# A minibinder against a bacterial flavin reductase domain

This site on a bacterial FMN-binding flavin reductase domain protein poses a mixed chemical problem. Aromatic rings lie among charged side chains and exposed loop backbone, so a binder must cover nonpolar surface without leaving buried polar groups unpaired. All effects on binding described here, like the structures behind them, were computed and not measured.

Target sequence: MGLQKLITQYIPQGVYVITVRHGEKINGMTAAWVGQVSFKPRLLSVAIAPQRYTYELLKESGVFCINVLGEDQVDLARHFGFKSGRDENKFEGVPYLNALKGSPVLKVAIAYFECTVVSTCEAGDHVLFIGEVGDYAVQVEGAKPLIFRWNDYFGGVEA

Starting 74-residue minibinder: DLERAVEVVASRMSPREKEELKRRYGPEKQEDMKRDLVAMLKESGALDDVDSLSEEDVNDAFGLFAMEIGLFNM

In silico complex, binder last:
Amino acid sequence: MGLQKLITQYIPQGVYVITVRHGEKINGMTAAWVGQVSFKPRLLSVAIAPQRYTYELLKESGVFCINVLGEDQVDLARHFGFKSGRDENKFEGVPYLNALKGSPVLKVAIAYFECTVVSTCEAGDHVLFIGEVGDYAVQVEGAKPLIFRWNDYFGGVEA
Amino acid sequence: DLERAVEVVASRMSPREKEELKRRYGPEKQEDMKRDLVAMLKESGALDDVDSLSEEDVNDAFGLFAMEIGLFNM
């Protein structure tokens, strides 16, 4: 078993859609490398590769929203994870509303946290964006968060 | 060593080649991309006996490759 698969197995992560808005442009990108990094203030982090369209928009906006996916939403995670927002509108047919600073919020997300970037850190081939939580809500009470599983994204085709 | 072989294949690709692959293959073409990855692994010489890879090995290689070229952000 290779190192990356071992890391994924023993350091479990949730599955989120990171949404951003800059001007008229919006994007959403599936991410698993999300975590809390401070209690006072409440700071959440997301690691984003500089080559991603989301990175370009987030650098300009300074605001991102973490949309928490529920355990039955792997198909939505695949949609935002494998499609490029440069080439198509990922939000076509995907209902959303706007958080207080304008970030798209997926209506079907079980919860969301809109964060304002307070610092960034280069972390190898990613940049860690650290943001203070502002607007937030639970949208589906009692739902369980989706846990990242390798085969949900990289396994064989499902029926 | 499958993980190292995938790193070798990805490291030989230019940023432009990586972007072209990401545009060519959407979610519905993942089996095609897996087949192409196996071909690249064989052609690279970085992995012996590529034809004997199990389906699980191919899926593991695909996930590693997707992360290496930025197809999927973890």

Each mutant was made from the running best and compared with it.

## Helix 4 and the target's W150

M67L, in binder helix 4, left the modelled interface about level and was not kept. Leucine lay against the target's W150 as methionine had, suggesting that either aliphatic side chain could cover this indole ring.

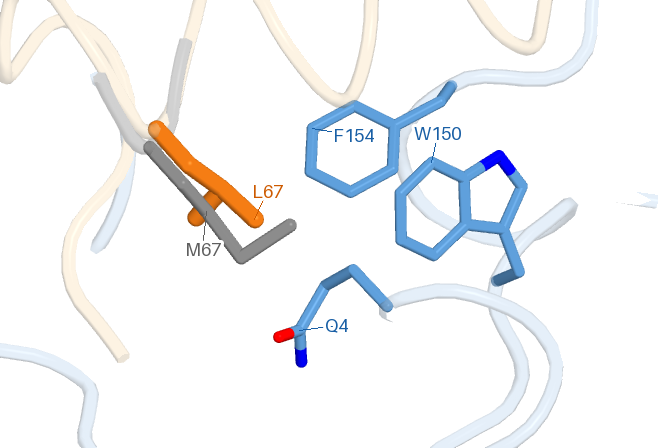
M67L beside target Q4, W150 and F154, with the old side chain in gray, the new one in orange and target residues in blue. Dashes in these pictures mark polar contacts in a single prediction; some don't hold up in repeat predictions, and the text doesn't count them.

With L64W and M67V together in the same helix, the modelled interface deteriorated. Tryptophan retained leucine's contact with target W150 but not with Q4, while the shorter valine found no steady partner. Binder E3 also lost contacts with the target's N-terminus. Either edit could have been responsible.

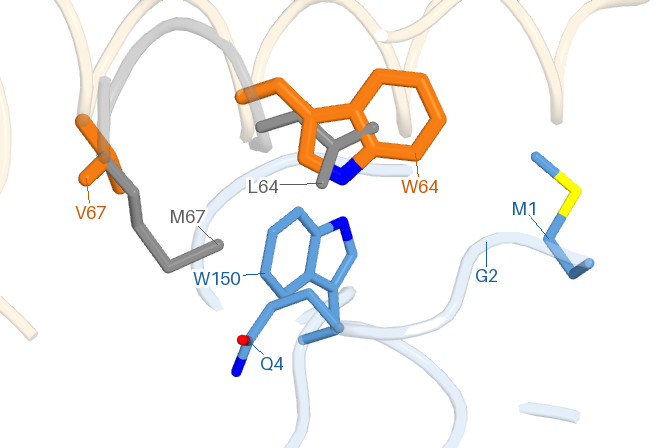
L64W and M67V near target G2, Q4 and W150.

I69T, at the end of helix 4, improved the modelled interface and became the running best. Neither side chain had a steady contact with the target, so direct interactions did not explain the gain. Elsewhere, binder K22 engaged target G81 and F82, and binder E19 formed a salt bridge with target R86, while the binder's tail lost some hydrogen bonds. The smaller, polar threonine may have let the binder settle differently.

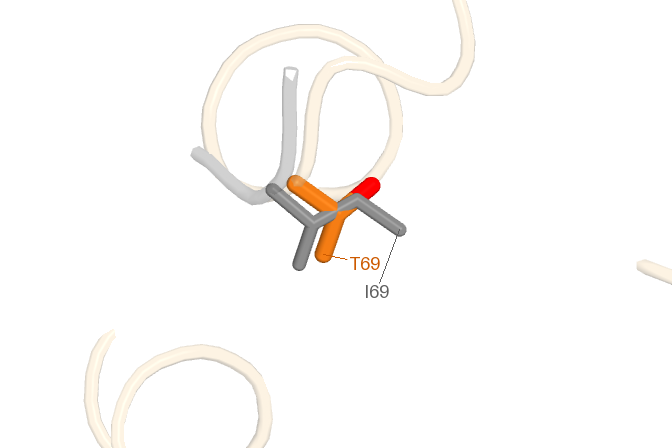
I69T, with no target residue close enough to be drawn.

## Around the target's F82 and F154

A mutant combining R23Y in helix 2 with P27I in the following loop was inferior by the score. Tyrosine hydrogen-bonded to target D87, which arginine had only grazed, and isoleucine kept proline's contact with target F82 while trading K83 for R78. However, binder K22 lost contacts along target G81 to K83, which may have outweighed the additions.

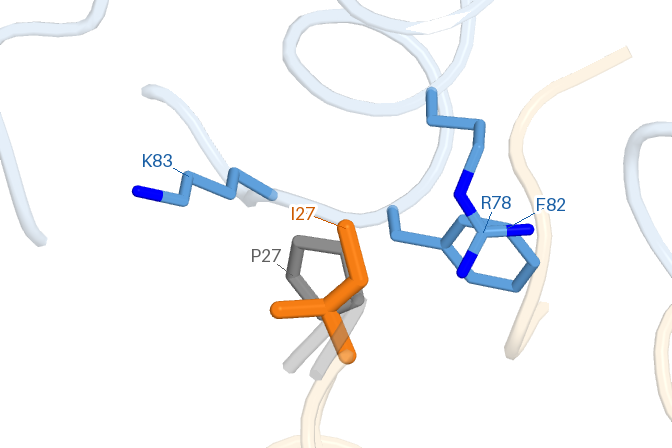
P27I beside target R78, F82 and K83.

Q30N in helix 3, together with M67L, improved the modelled interface, and both edits were carried forward. The shorter amide preserved the hydrogen bond to target R78 and also lay against F82. Leucine kept target W150 and F154 but gave up Q4, and binder D60 gained a hydrogen bond to target W150. The earlier neutral result for M67L pointed toward Q30N, but the background had changed and neither edit was isolated here.

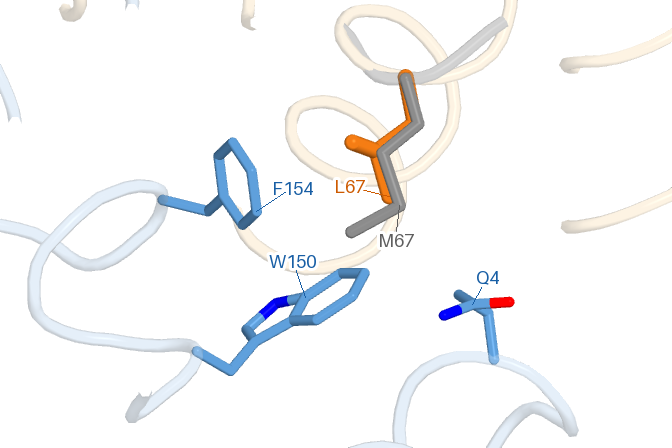
M67L among target Q4, W150 and F154.

G63Y, in helix 4, was expected to hurt greatly. Glycine had lightly brushed target W150 and F154, and with tyrosine the binder could not be placed reliably. The helix probably passed too close to those rings to leave room for a large side chain.

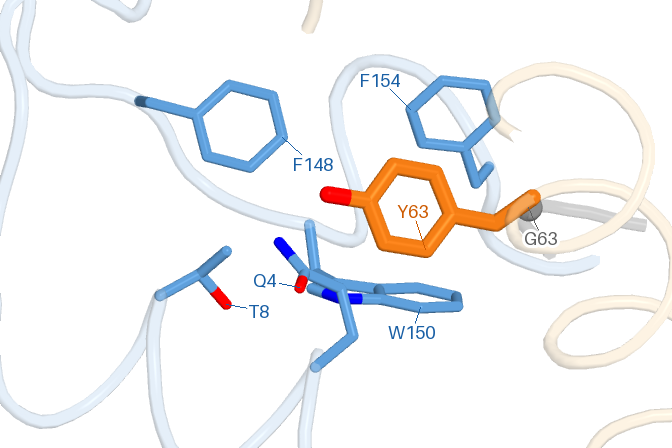
G63Y with target Q4, T8, F148, W150 and F154.

The modelled interface deteriorated with K34G in helix 3. Lysine had donated hydrogen bonds to the backbone of target F154 and G155, whereas glycine only skimmed target V157 and E158. Losing those bonds was a likely cause, and glycine may also have loosened the helix.

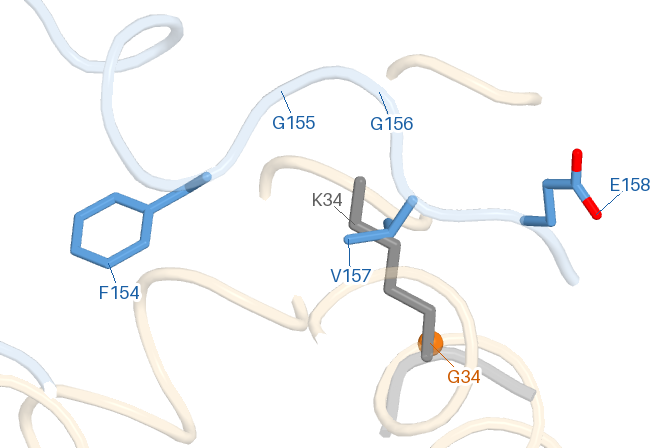
K34G beside the target segment from F154 to E158.

## The binder's tail and central loop

The tail mutant carrying N73D and M74R was far inferior by the score. Aspartate made a salt bridge with target R52 but lost asparagine's contact with M29 and its backbone pairing with G81. Methionine had nestled among target T8, A32, W33 and F148; arginine instead bonded to target F82 and S84, and the binder shifted as a whole. A charged group was probably ill suited to the largely nonpolar pocket, although the edits were not separated.

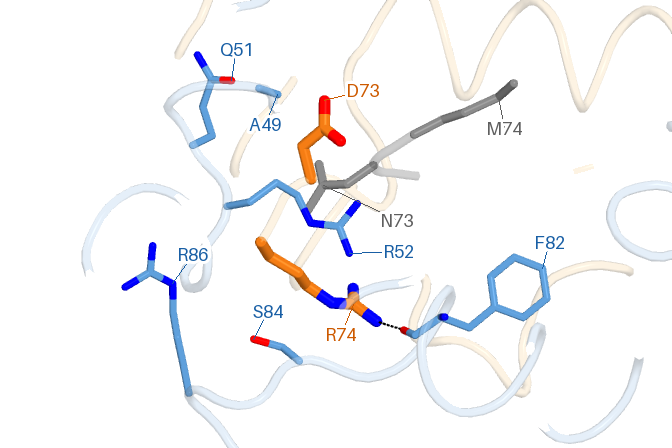
N73D and M74R, with the old binder laid onto the new pose, near target A49, R52, F82 and S84.

Pairing P27I with K34T made the modelled interface deteriorate sharply. Isoleucine retained the backbone hydrogen bond to target R78, but threonine touched target V157 in place of lysine's bonds to F154 and G155. Binder N30 also let go of target R78 and F82. As with K34G, the result was consistent with a need for lysine's reach, though P27I may have contributed.

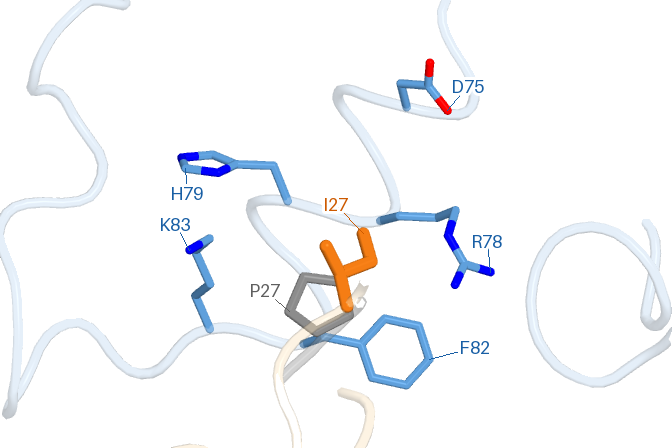
P27I near target R78, H79, F82 and K83.

G70E, at the start of the tail, was expected to hurt. Glycine had scarcely reached target R52, whereas glutamate rested against it, formed a salt bridge and added a backbone hydrogen bond. These gains did not explain the result. One possibility was that the turn out of helix 4 favored glycine's backbone freedom.

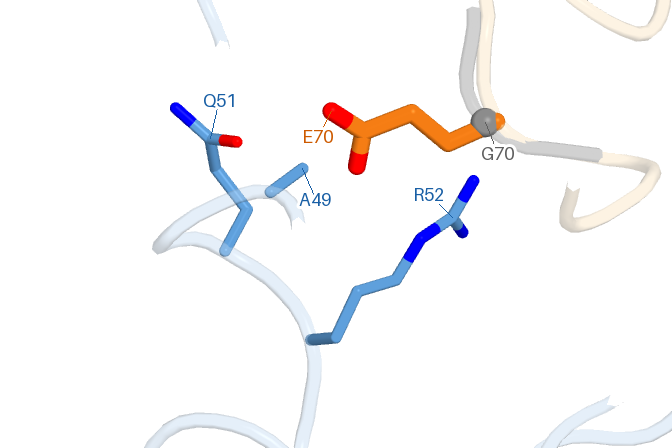
G70E beside target A49, Q51 and R52.

## The aromatic surface and its rim

L64E, in helix 4, made no appreciable difference by the score, and the running best was unchanged. Leucine had leaned on target Q4 and W150, while glutamate made only glancing contact with W150 and the target's N-terminus. Tolerance of a charge suggested that nonpolar packing at this position contributed little.

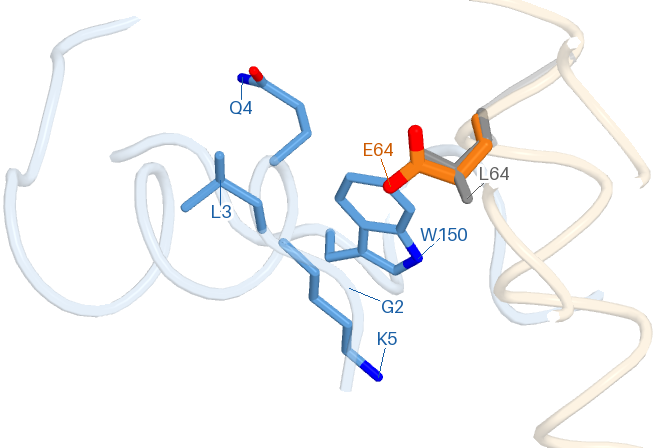
L64E near target G2, L3, Q4, K5 and W150.

The two loop edits P27W and F72L gave a mutant that was inferior by the score. Tryptophan reached target Y153 but lacked the backbone hydrogen bond to R78, and binder N30 lost its bond to that arginine as well. Leucine touched the same target residues as phenylalanine: G81, F82, Y153 and F154. Crowding by tryptophan or looser filling by leucine could each have accounted for the decline.

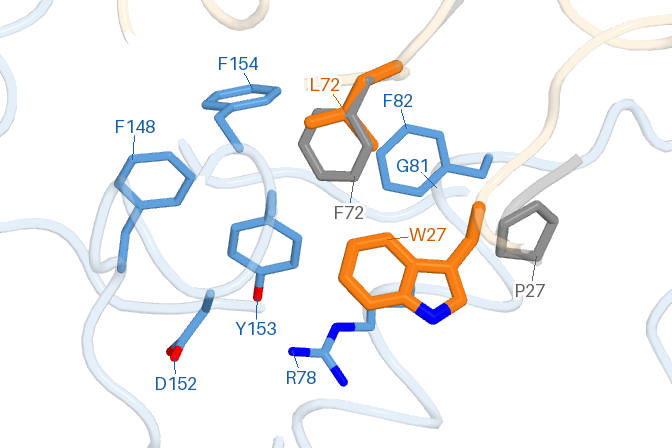
P27W and F72L among target R78, G81, F82, Y153 and F154.

With E31P in helix 3 and F62L in helix 4, the modelled interface deteriorated. Proline lost glutamate's faint contact with target G155 and G156 and may have strained the helix. Phenylalanine had spanned target F82 and F154, but leucine reached only F154. Either change might have carried the cost.

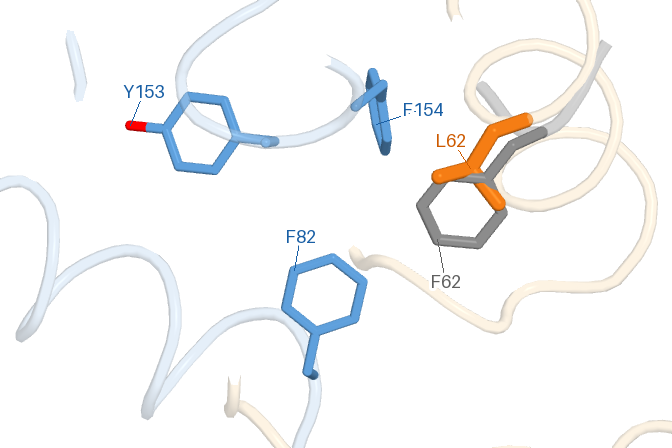
F62L beside target F82, Y153 and F154.

N30F, in helix 3, was far inferior by the score. The ring still met target F82 but could not replace the amide's hydrogen bond to R78. Nearby, binder P27 lost its hold on both residues. The position appeared to suit a compact polar group better than added aromatic bulk.

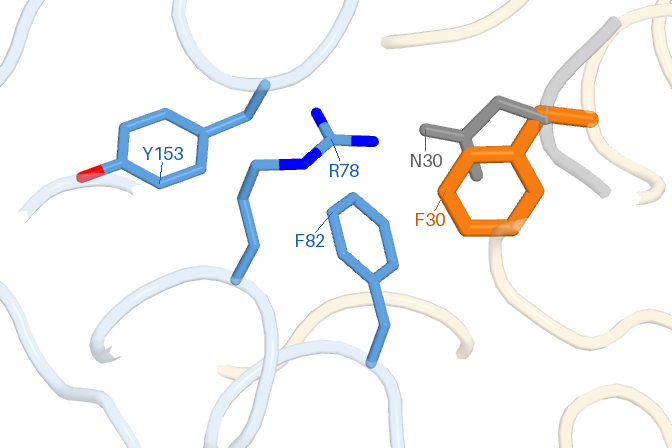
N30F with target R78, F82 and Y153.

The tail edit F72Y caused a large deterioration of the modelled interface. The ring kept its contacts with target G81, F82, Y153 and F154, but binder K22 lost target G81 and F82, and binder N30 lost its bond to target R78. The added hydroxyl was probably hard to accommodate in this aromatic enclosure and may have disturbed the surrounding contacts.

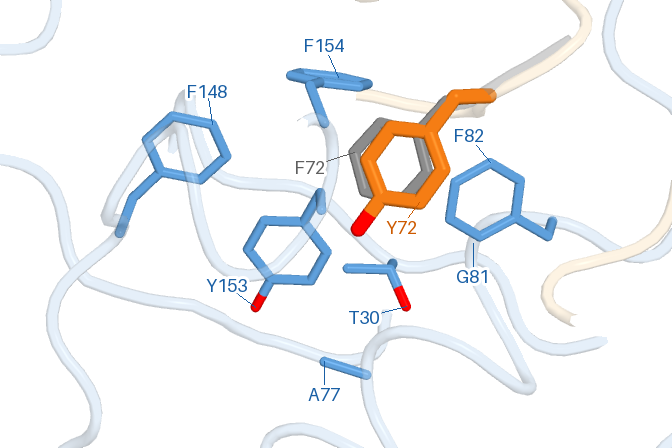
F72Y among target G81, F82, F148, Y153 and F154.

## From the target's G81 loop to W33 and F154

K22M in helix 2, combined with G63M in helix 4, was expected to hurt severely. Lysine had bonded to the backbone of target G81 and F82 and lain along F82 to S84; methionine, lacking the amine, touched only S84. At binder position 63, methionine met target Q4, K5, W150 and F154, while the salt bridge from binder E56 to target K5 disappeared. Lost hydrogen bonds and crowding of the kind inferred for G63Y were both plausible causes.

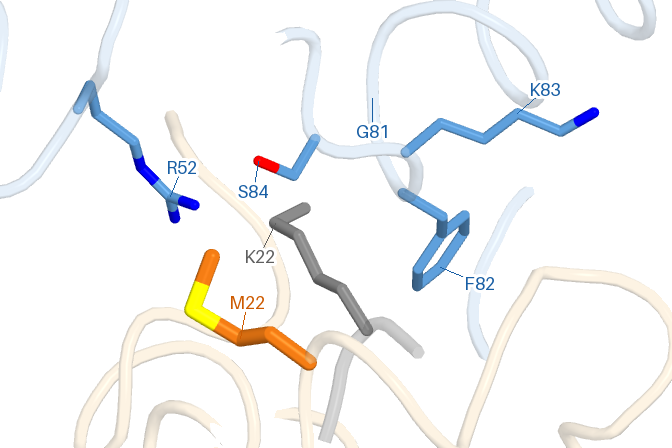
K22M beside target R52, G81, F82, K83 and S84.

The mutant with N30Q in helix 3 and M74I at the C-terminus was inferior by the score. Glutamine kept asparagine's contacts with target R78 and F82. Isoleucine stayed against target A32, W33 and F148 but no longer reached T8, and binder D60 lost its bond to target W150. A branched residue may have fitted the pocket less well, but the return to glutamine could also have mattered.

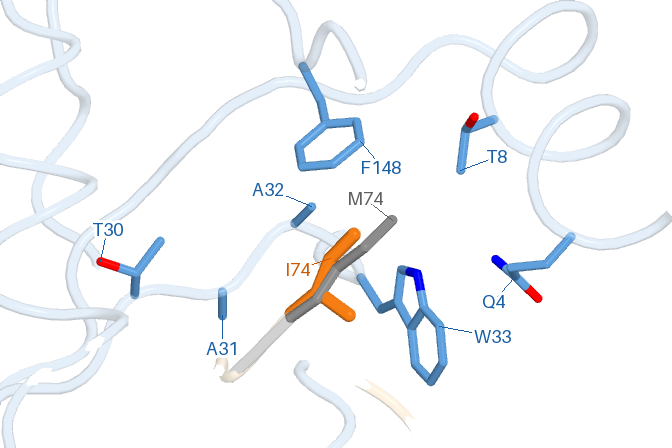
M74I near target T8, A32, W33 and F148.

L64I and L67F, both in helix 4, were together expected to hurt. Isoleucine kept target W150 and lost Q4, while phenylalanine added target Q4 and W33 to leucine's partners, W150 and F154. Binder K22 and N30 both came away from target F82, suggesting that extra bulk on this helix altered the fit across the site.

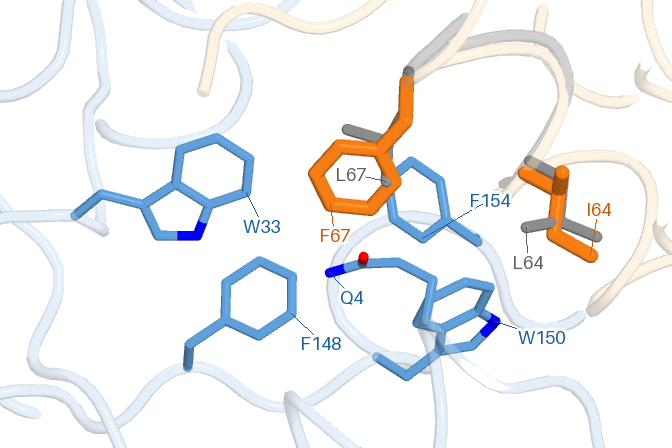
L64I and L67F among target Q4, W33, F148, W150 and F154.

F62M, in helix 4, proved far inferior by the score. Like leucine before it, methionine retained target F154 but lost F82, and binder K22 and N30 also lost contact with that ring. The broad, rigid phenyl group probably served to bridge the two target phenylalanines.

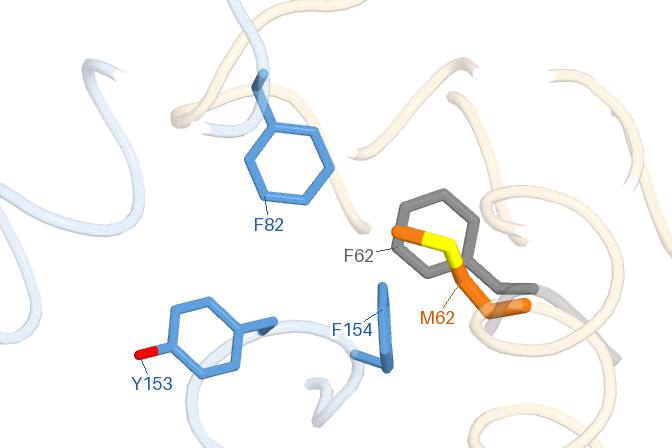
F62M beside target F82, Y153 and F154.

## The assembled interface

The overall best design carried Q30N, M67L and I69T. It was far superior to the start by the score, and its interface was predicted with confidence.

Final sequence: DLERAVEVVASRMSPREKEELKRRYGPEKNEDMKRDLVAMLKESGALDDVDSLSEEDVNDAFGLFALETGLFNM

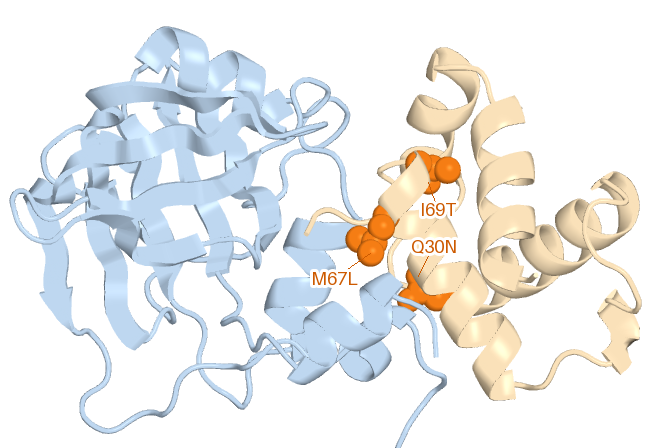
The whole final complex, with the target in pale blue, the binder in pale orange and side chains that differ from the start as orange spheres.

The predictions favored a closely fitted nonpolar center. Binder F62 and F72 each spanned target F82 and F154, and phenylalanine was preferred at both in single-edit comparisons. The best design also placed an aliphatic residue at binder position 67 against target W150, and methionine at 74 in the pocket lined by target W33 and F148, although replacements at 74 were tested only alongside other edits.

Around that center, the predictions favored polar side chains that reached their partners: lysine at binder 34 for the backbone of target F154 and G155, a small amide at 30 for target R78 and, less directly supported, lysine at 22 for the backbone of target G81 and F82. They also favored glycine at binder 63 and 70 and threonine at 69, while 64 tolerated glutamate. They argued against bulk at 63, an aromatic ring at 30, a hydroxyl on the ring at 72 and the charged pair at 73 and 74. A new local contact was often no predicted benefit when existing contacts around target F82 were lost with it.